# Reading the interface of a minibinder for an XRE family regulator

The target is an XRE family transcriptional regulator from Burkholderiaceae.

Target sequence: MPNSTYGKRLRSARKNAQLTQKQLADRVNLTQATISELENDEYDGSAKTPAMANVLGVNALWLAEGKGDPSAPSLSHDSYDAAIGAASVAARRLVDAILKADKAGEPVQTFALMLRMLPNPDEPPALLNP

Starting binder: SEAERRELLATKSLMLHMLNKARRHFEEMVEEYEPPEEVIEEIEDLLAQIQDVVEAILAAEEQDEDLIERHQDLMMEAVGKMQRAITAAEAQ

Folding the sequences together gives this model.
């Protein structure tokens, strides 16, 4: 049903994750009673909705508002920035080049071809000192 | 440090490898699609610029983020021109 309530989405996601109300509550520092009240639609949501979505493996916007695909990845700017900061210089500069090209309107085929410029696992490394 | 040296050598190898693959794809593209001479010259110029950057990277004693940035930007530009040439040829 596309017009589910918050409580129905929460209960469905919790059961799919095979967690009891108490187990979910413990993981997000709520009480079991609070989870029960949320699942029975006694509230329209919770400040803990993002944490619950993460524990349950569902998209936070879908849980909060019923919008989009429940399994769509949920990325924050902070987690993306951390991943980029931890990446090698070569990887970061490649990402930057891709983003520039995408902003300039390059078609998807260009990015497919760019991936072919990267070494395959079974290729010998380039010789630095012949 | 030893970890820094290993990363530097890996970067040099990667940047050279990408140039080698771009040249192979360019040669294949020219043979298969016979693009206009003006397009060939534009891509050859980009590949020559990448060659110069790779030579500077190979000579460097430490990671040079500006050279790596230039390498990746030029590589993307060359790949973009190659794809546009392929698309134009397939539309004919």
């Amino acid at each position: 049903m596309p017009n589910s309530t918050y409580g129905k989405r929460l209960r469905s996601a919790r059961k799919n994750a095979q967690l009891t109300q108490k187990q979910l509550a413990d993981r997000v520092n709520l009480t079991q009673a609070t989870i029960s009240e949320l699942e029975n639609d006694e509230y329209d949501g919770s400040a803990k909705t993002p944490a619950m979505a993460n524990v349950l493996g569902v998209n936070a916007l879908w849980l909060a508002e019923g919008k989009g695909d429940p399994s769509a990845p949920s990325l924050s700017h902070d987690s993306y920035d951390a991943a980029i900061g931890a990446a090698s210089v070569a990887a970061r500069r490649l990402v930057d080049a891709i983003l520039k090209a995408d902003k300039a309107g390059e078609p998807v085929q260009t990015f497919a071809l760019m991936l072919r410029m990267l070494p395959n696992p079974d290729e010998p490394p380039a010789l630095l000192n012949p | 440090s030893e970890a820094e040296r290993r990363e530097l050598l890996a970067t040099k190898s990667l940047m050279l490898h990408m140039l080698n693959k771009a040249r192979r794809h360019f040669e294949e593209m020219v043979e298969e699609y016979e693009p206009p001479e003006e397009v060939i010259e534009e891509i050859e110029d980009l590949l020559a610029q990448i060659q110069d950057v790779v030579e500077a990277i190979l000579a460097a004693e430490e990671q040079d983020e500006d050279l790596i940035e230039r390498h990746q930007d030029l590589m993307m530009e060359a790949v973009g021109k190659m794809q546009r040439a392929i698309t134009a040829a397939e539309a004919q």

All structures and changes in binding described here are computational predictions, not experimental observations.

## Binder helices 1 and 3

The first variant changes E to A at position 7, in binder helix 1. This is predicted to be helpful, and it becomes the best design so far. The glutamate only grazes the target's S88 and V89, and alanine makes no lasting contact. Elsewhere, binder E69 loses its salt bridge to target K100, so the contacts do not explain the gain.

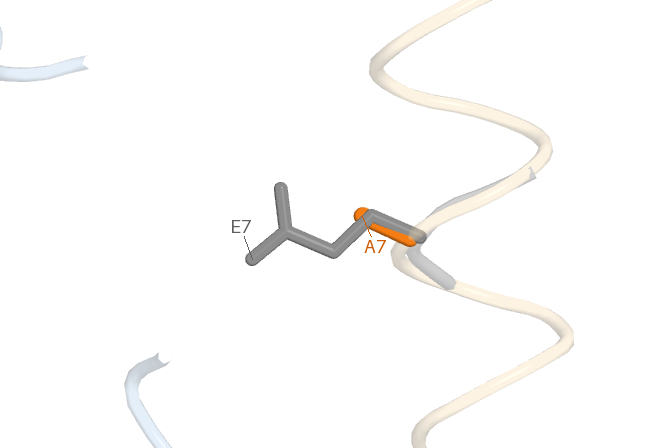
E to A at position 7, overlaid on the new pose with the old side chain gray and the new one orange; target residues, blue in close-ups, are too distant to appear. Dashes in these pictures mark polar contacts in a single prediction; only those that persist from model to model count as bonds in the text.

The next variant pairs M to L at position 29 with M to F at position 76. The modelled interface deteriorates, and neither edit is kept. Position 29 stays off the target, while F76, in helix 3, meets the same hydrophobic target residues as methionine: A97, I98, A101, F111 and M114. Binder E69 regains its bridge to target K100, but binder Q72 loses its hydrogen bond to the target's A90 backbone. Either edit could be responsible.

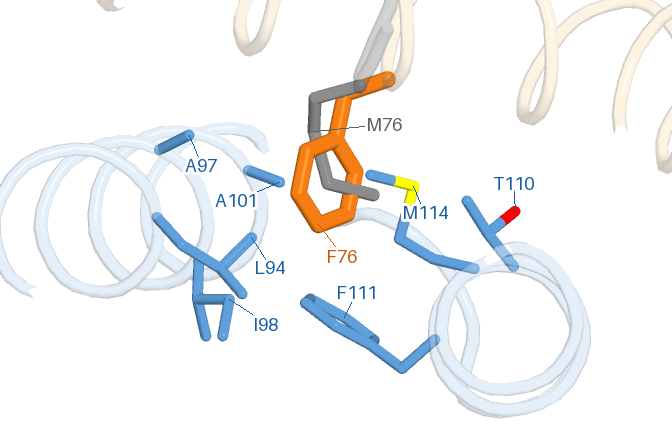
M to F at position 76, among target A97, I98, A101, F111 and M114.

## Around the target's R93 and neighboring surfaces

Changing E to D at position 69 makes the modelled interaction weaker. Aspartate keeps the salt bridge to target R93, but binder E65 loses its own bridge to that arginine. The shorter side chain may hold R93 where the two acids cannot share it.

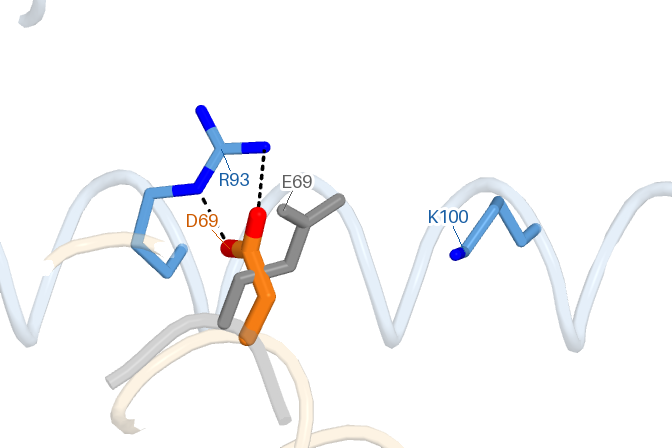
E to D at position 69, with target R93 and K100.

Combining S to A at position 13 with E to I at position 69 is strongly disfavored by the calculation. Alanine loses the serine's hydrogen bond to the target's A126 backbone and its packing against L128. Isoleucine still touches target R93 but cannot pair with its charge. Both losses probably matter.

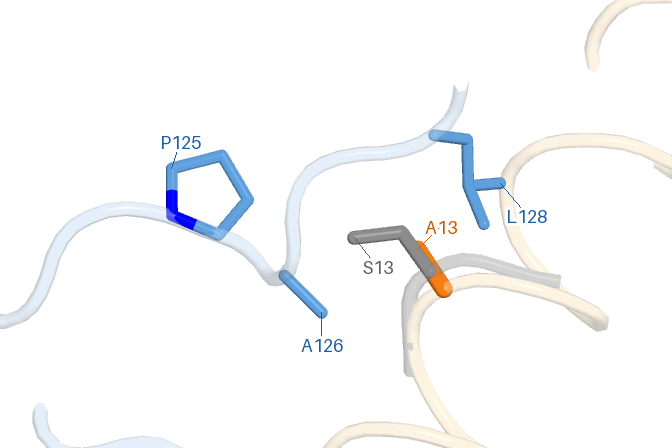
S to A at position 13, near target P125, A126 and L128.

With K to I at position 12 and E to P at position 65, the variant is far inferior by the score. The model cannot place it reliably, so only the old contacts guide us. Binder K12 rests against target L128, and binder E65 forms salt bridges with target R92 and R93. Proline would remove those bridges and could disturb helix 3.

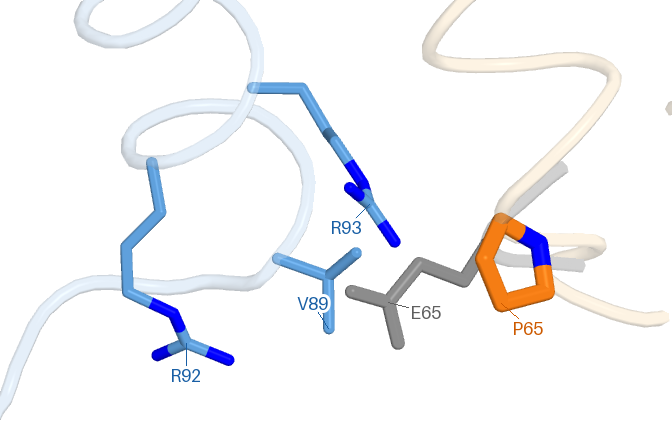
E to P at position 65, with target V89, R92 and R93.

Next come I to V at position 68 and G to R at position 80, together predicted to be very harmful. Valine retains the isoleucine's contacts with target V89, A90 and R93. Arginine presses against target E106, which glycine hardly reaches, but forms no salt bridge. Binder S13, K21 and E65 each lose a contact, suggesting a shift across the interface.

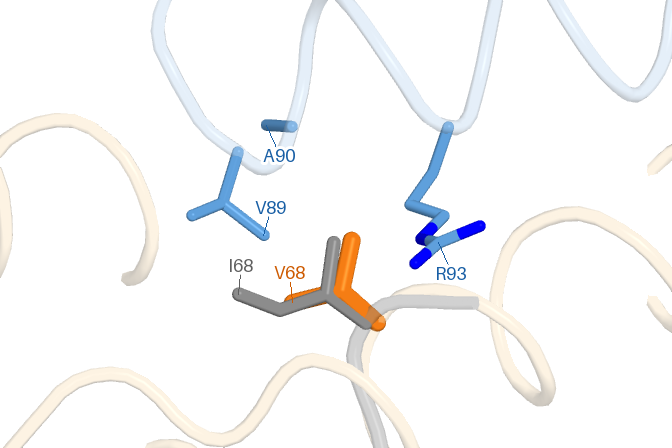
I to V at position 68, against target V89, A90 and R93.

After L to V at position 14 and E to D at position 65, the modelled interaction gets much weaker, and no dependable pose emerges. Both side chains become shorter, which may cost position 14 its packing on target P119 and position 65 its reach to target R92 and R93.

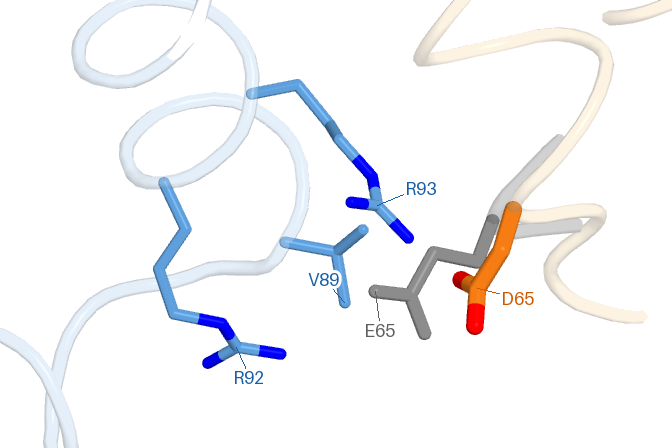
E to D at position 65, beside target V89, R92 and R93.

The variant with E to K at position 69 and D to Q at position 73 is heavily disfavored by the calculation. Its placement is uncertain, but it removes two acids that pair with the target's R93 and K100, respectively, and brings a positive charge to this basic surface.

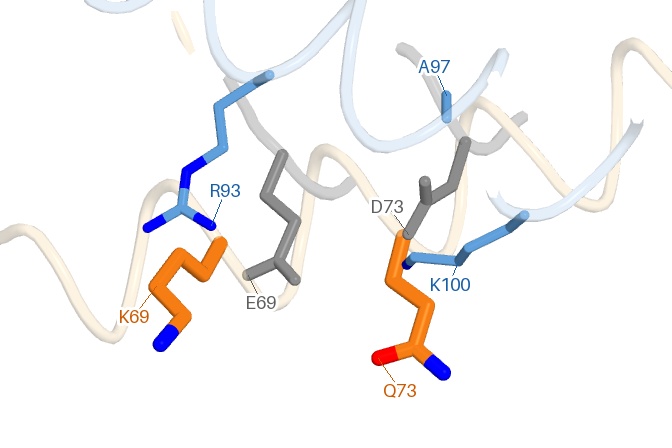
E to K at position 69 and D to Q at position 73, overlaid on the earlier pose near target R93, A97 and K100.

Pairing M to F at position 75 with V to S at position 79 makes the modelled interface deteriorate sharply, again without a trustworthy pose. Both original residues lie against target M114 and M117, and binder V79 also reaches target L113. A hydroxyl probably suits this greasy patch poorly, and a rigid ring may fit less easily than methionine.

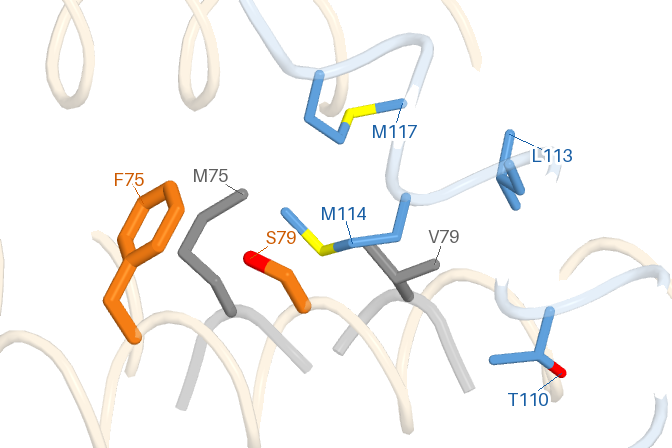
M to F at position 75 and V to S at position 79, overlaid on the earlier pose with target L113, M114 and M117.

Together, L to M at position 9 and Q to R at position 72 are predicted to be very harmful, leaving the pose unresolved. Binder L9 normally touches target L128, while binder Q72 bonds to the target's A90 backbone and packs against R93 and L94. Arginine beside R93 could be repelled, although its effect is not isolated.

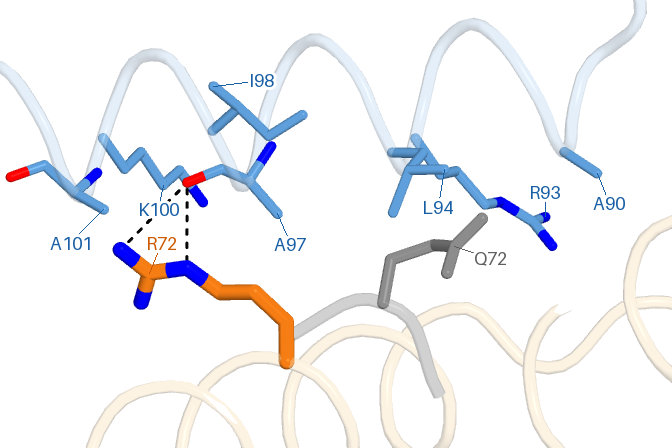
Q to R at position 72, near target A90, R93, L94 and A97.

On its own, E to K at position 69 is far inferior by the score and yields no reliable pose. This reversal is therefore enough without the edit at position 73. It plausibly replaces attraction to target R93 with repulsion, consistent with glutamate outperforming every alternative tried here.

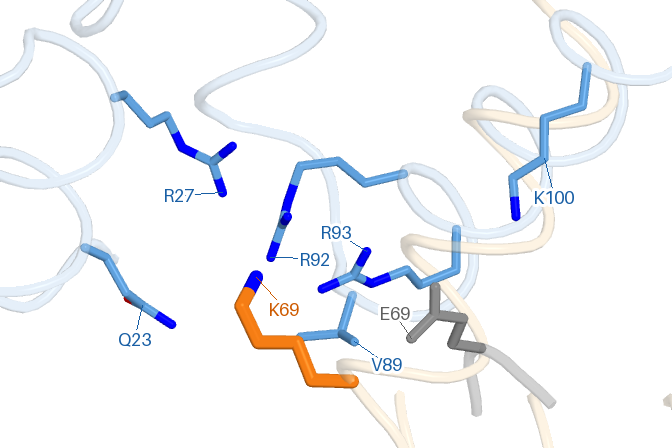
E to K at position 69, overlaid on the earlier pose with target R92, R93 and K100.

## Helix 1 and the target's C-terminal tail

With S to R at position 13 and L to Y at position 58, the modelled interaction gets much weaker. Tyrosine, in helix 2, packs against target L128, which leucine only brushes. However, arginine gives up the serine's contacts with target A126 and L128, and binder K12 also loses L128. The new packing apparently cannot compensate.

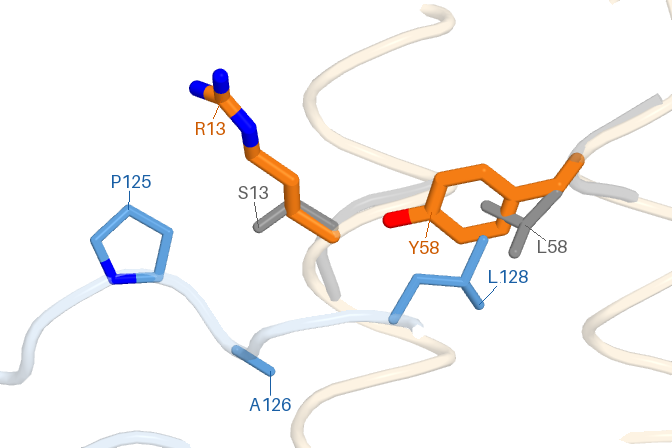
S to R at position 13 and L to Y at position 58, near target P125, A126 and L128.

The combination of K to E at position 21 and D to E at position 73 is disfavored by the calculation. Binder K21 donates hydrogen bonds to the target's backbone at R116 and L118 and forms a salt bridge with E123. Glutamate can do neither, retaining only contact with target M117. Binder E73 also loses the bridge to target K100 despite keeping its charge.

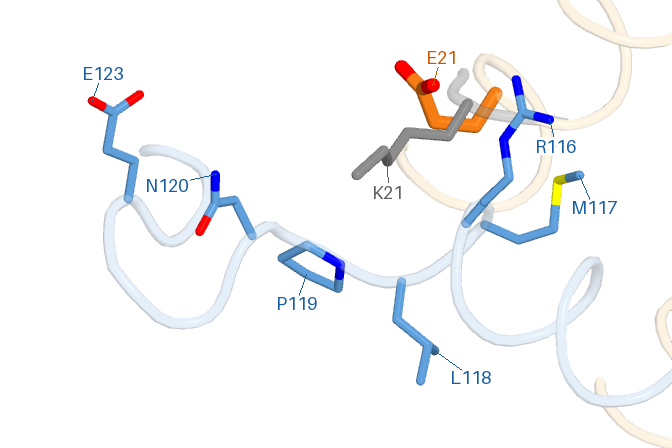
K to E at position 21, with target R116, M117, L118 and E123.

The single edit K to V at position 12 is predicted to be very harmful. Valine still touches target L128, yet binder K21 and Q72 each lose a hydrogen bond to the target's backbone. Valine favors helices less than lysine does, which may contribute, but its own contact does not explain so large an effect.

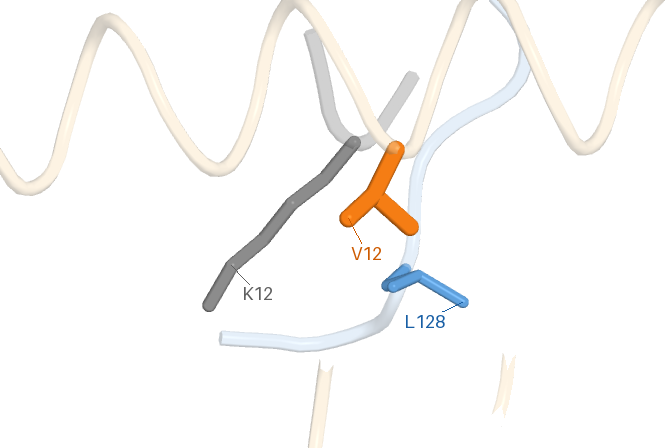
K to V at position 12, beside target L128.

## The hydrophobic surface and its rim

With Q to Y at position 72 and M to F at position 76, the modelled interface improves, giving a new best design so far. Tyrosine preserves the hydrogen bond to the target's A90 backbone and the packing on R93 and L94, while adding packing on A90 and A97. Binder F76 keeps methionine's partners, and binder E69 regains its bridge to target K100. Since F76 appeared earlier in a disfavored pair, tyrosine is the likelier contributor, though the rings may work together.

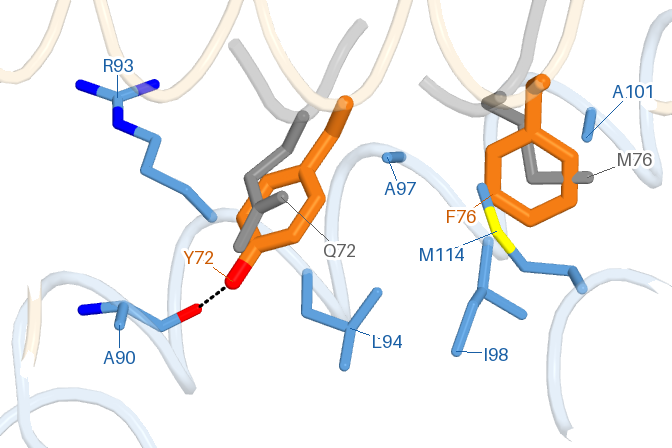
Q to Y at position 72 and M to F at position 76, against target A90, L94, A97, I98 and M114.

On that background, A to E at position 7 and S to D at position 13 are favored by the calculation, and both are carried forward. The restored glutamate now packs on target S88 and hydrogen bonds to the V89 backbone. Aspartate contacts target P125, A126 and L127, bonding to the backbone of the last two. Binder K12 and L16 also pick up target L127. A short acid seems suited to holding the tail's backbone, although the credit cannot be divided between the edits.

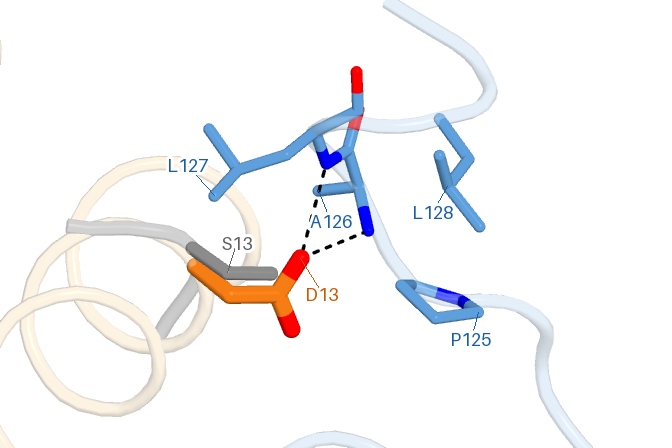
S to D at position 13, with target P125, A126, L127 and L128.

Changing L to Y at position 14 and M to L at position 18 gives a variant far inferior by the score. Tyrosine keeps the contact with target P119, and binder L18 reaches target M114 and M117 as well as L118. Meanwhile, binder E7, K12 and K21 each lose packing, so the new shapes may displace helix 1.

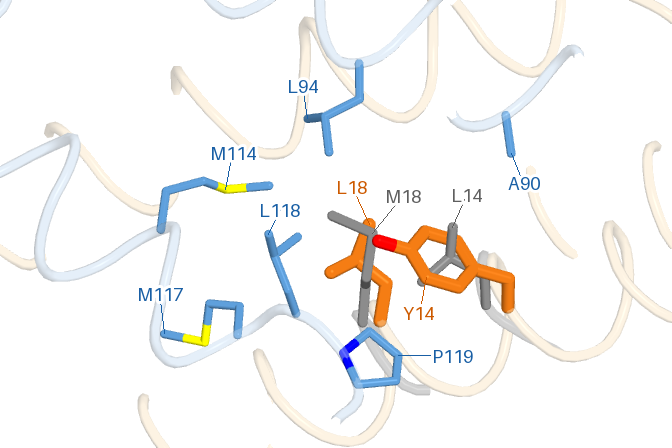
L to Y at position 14 and M to L at position 18, near target M114, M117, L118 and P119.

## What this target wants

The best design overall carries D13, Y72 and F76, with E7 restored. It is far superior to the start by the score, and its interface is predicted with confidence.

Final binder: SEAERRELLATKDLMLHMLNKARRHFEEMVEEYEPPEEVIEEIEDLLAQIQDVVEAILAAEEQDEDLIERHYDLMFEAVGKMQRAITAAEAQ

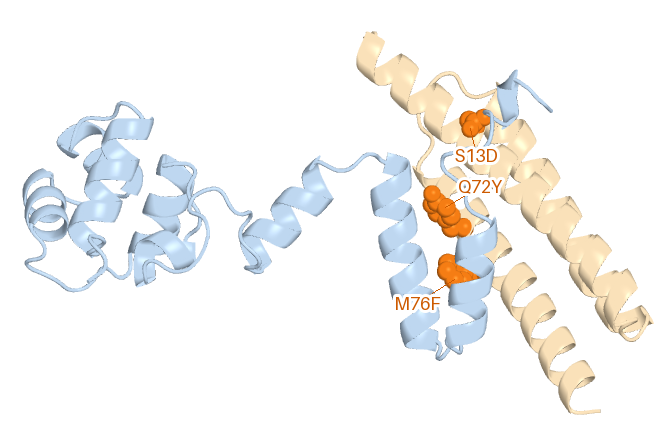
The final complex, with the target pale blue, the binder pale orange and side chains that differ from the start as orange spheres.

On binder helix 3, the predictions favor a hydrophobic center: Y72 and F76 together over the target's L94, A97 and I98, with M75 and V79 against M114 and M117. Beside it, they favor binder acids E65, E69 and D73 facing the target's R92, R93 and K100.

On helix 1, they favor aspartate at position 13 for the target tail's backbone, lysine at 21 for target E123, and retaining K12, L14 and M18.

The predictions argue against lysine or a shorter acid at position 69 and valine at 12. With less certainty, because these edits came in pairs, they also discourage proline or aspartate at 65, arginine at 72, serine at 79, an acid at 21, and alanine or arginine at 13.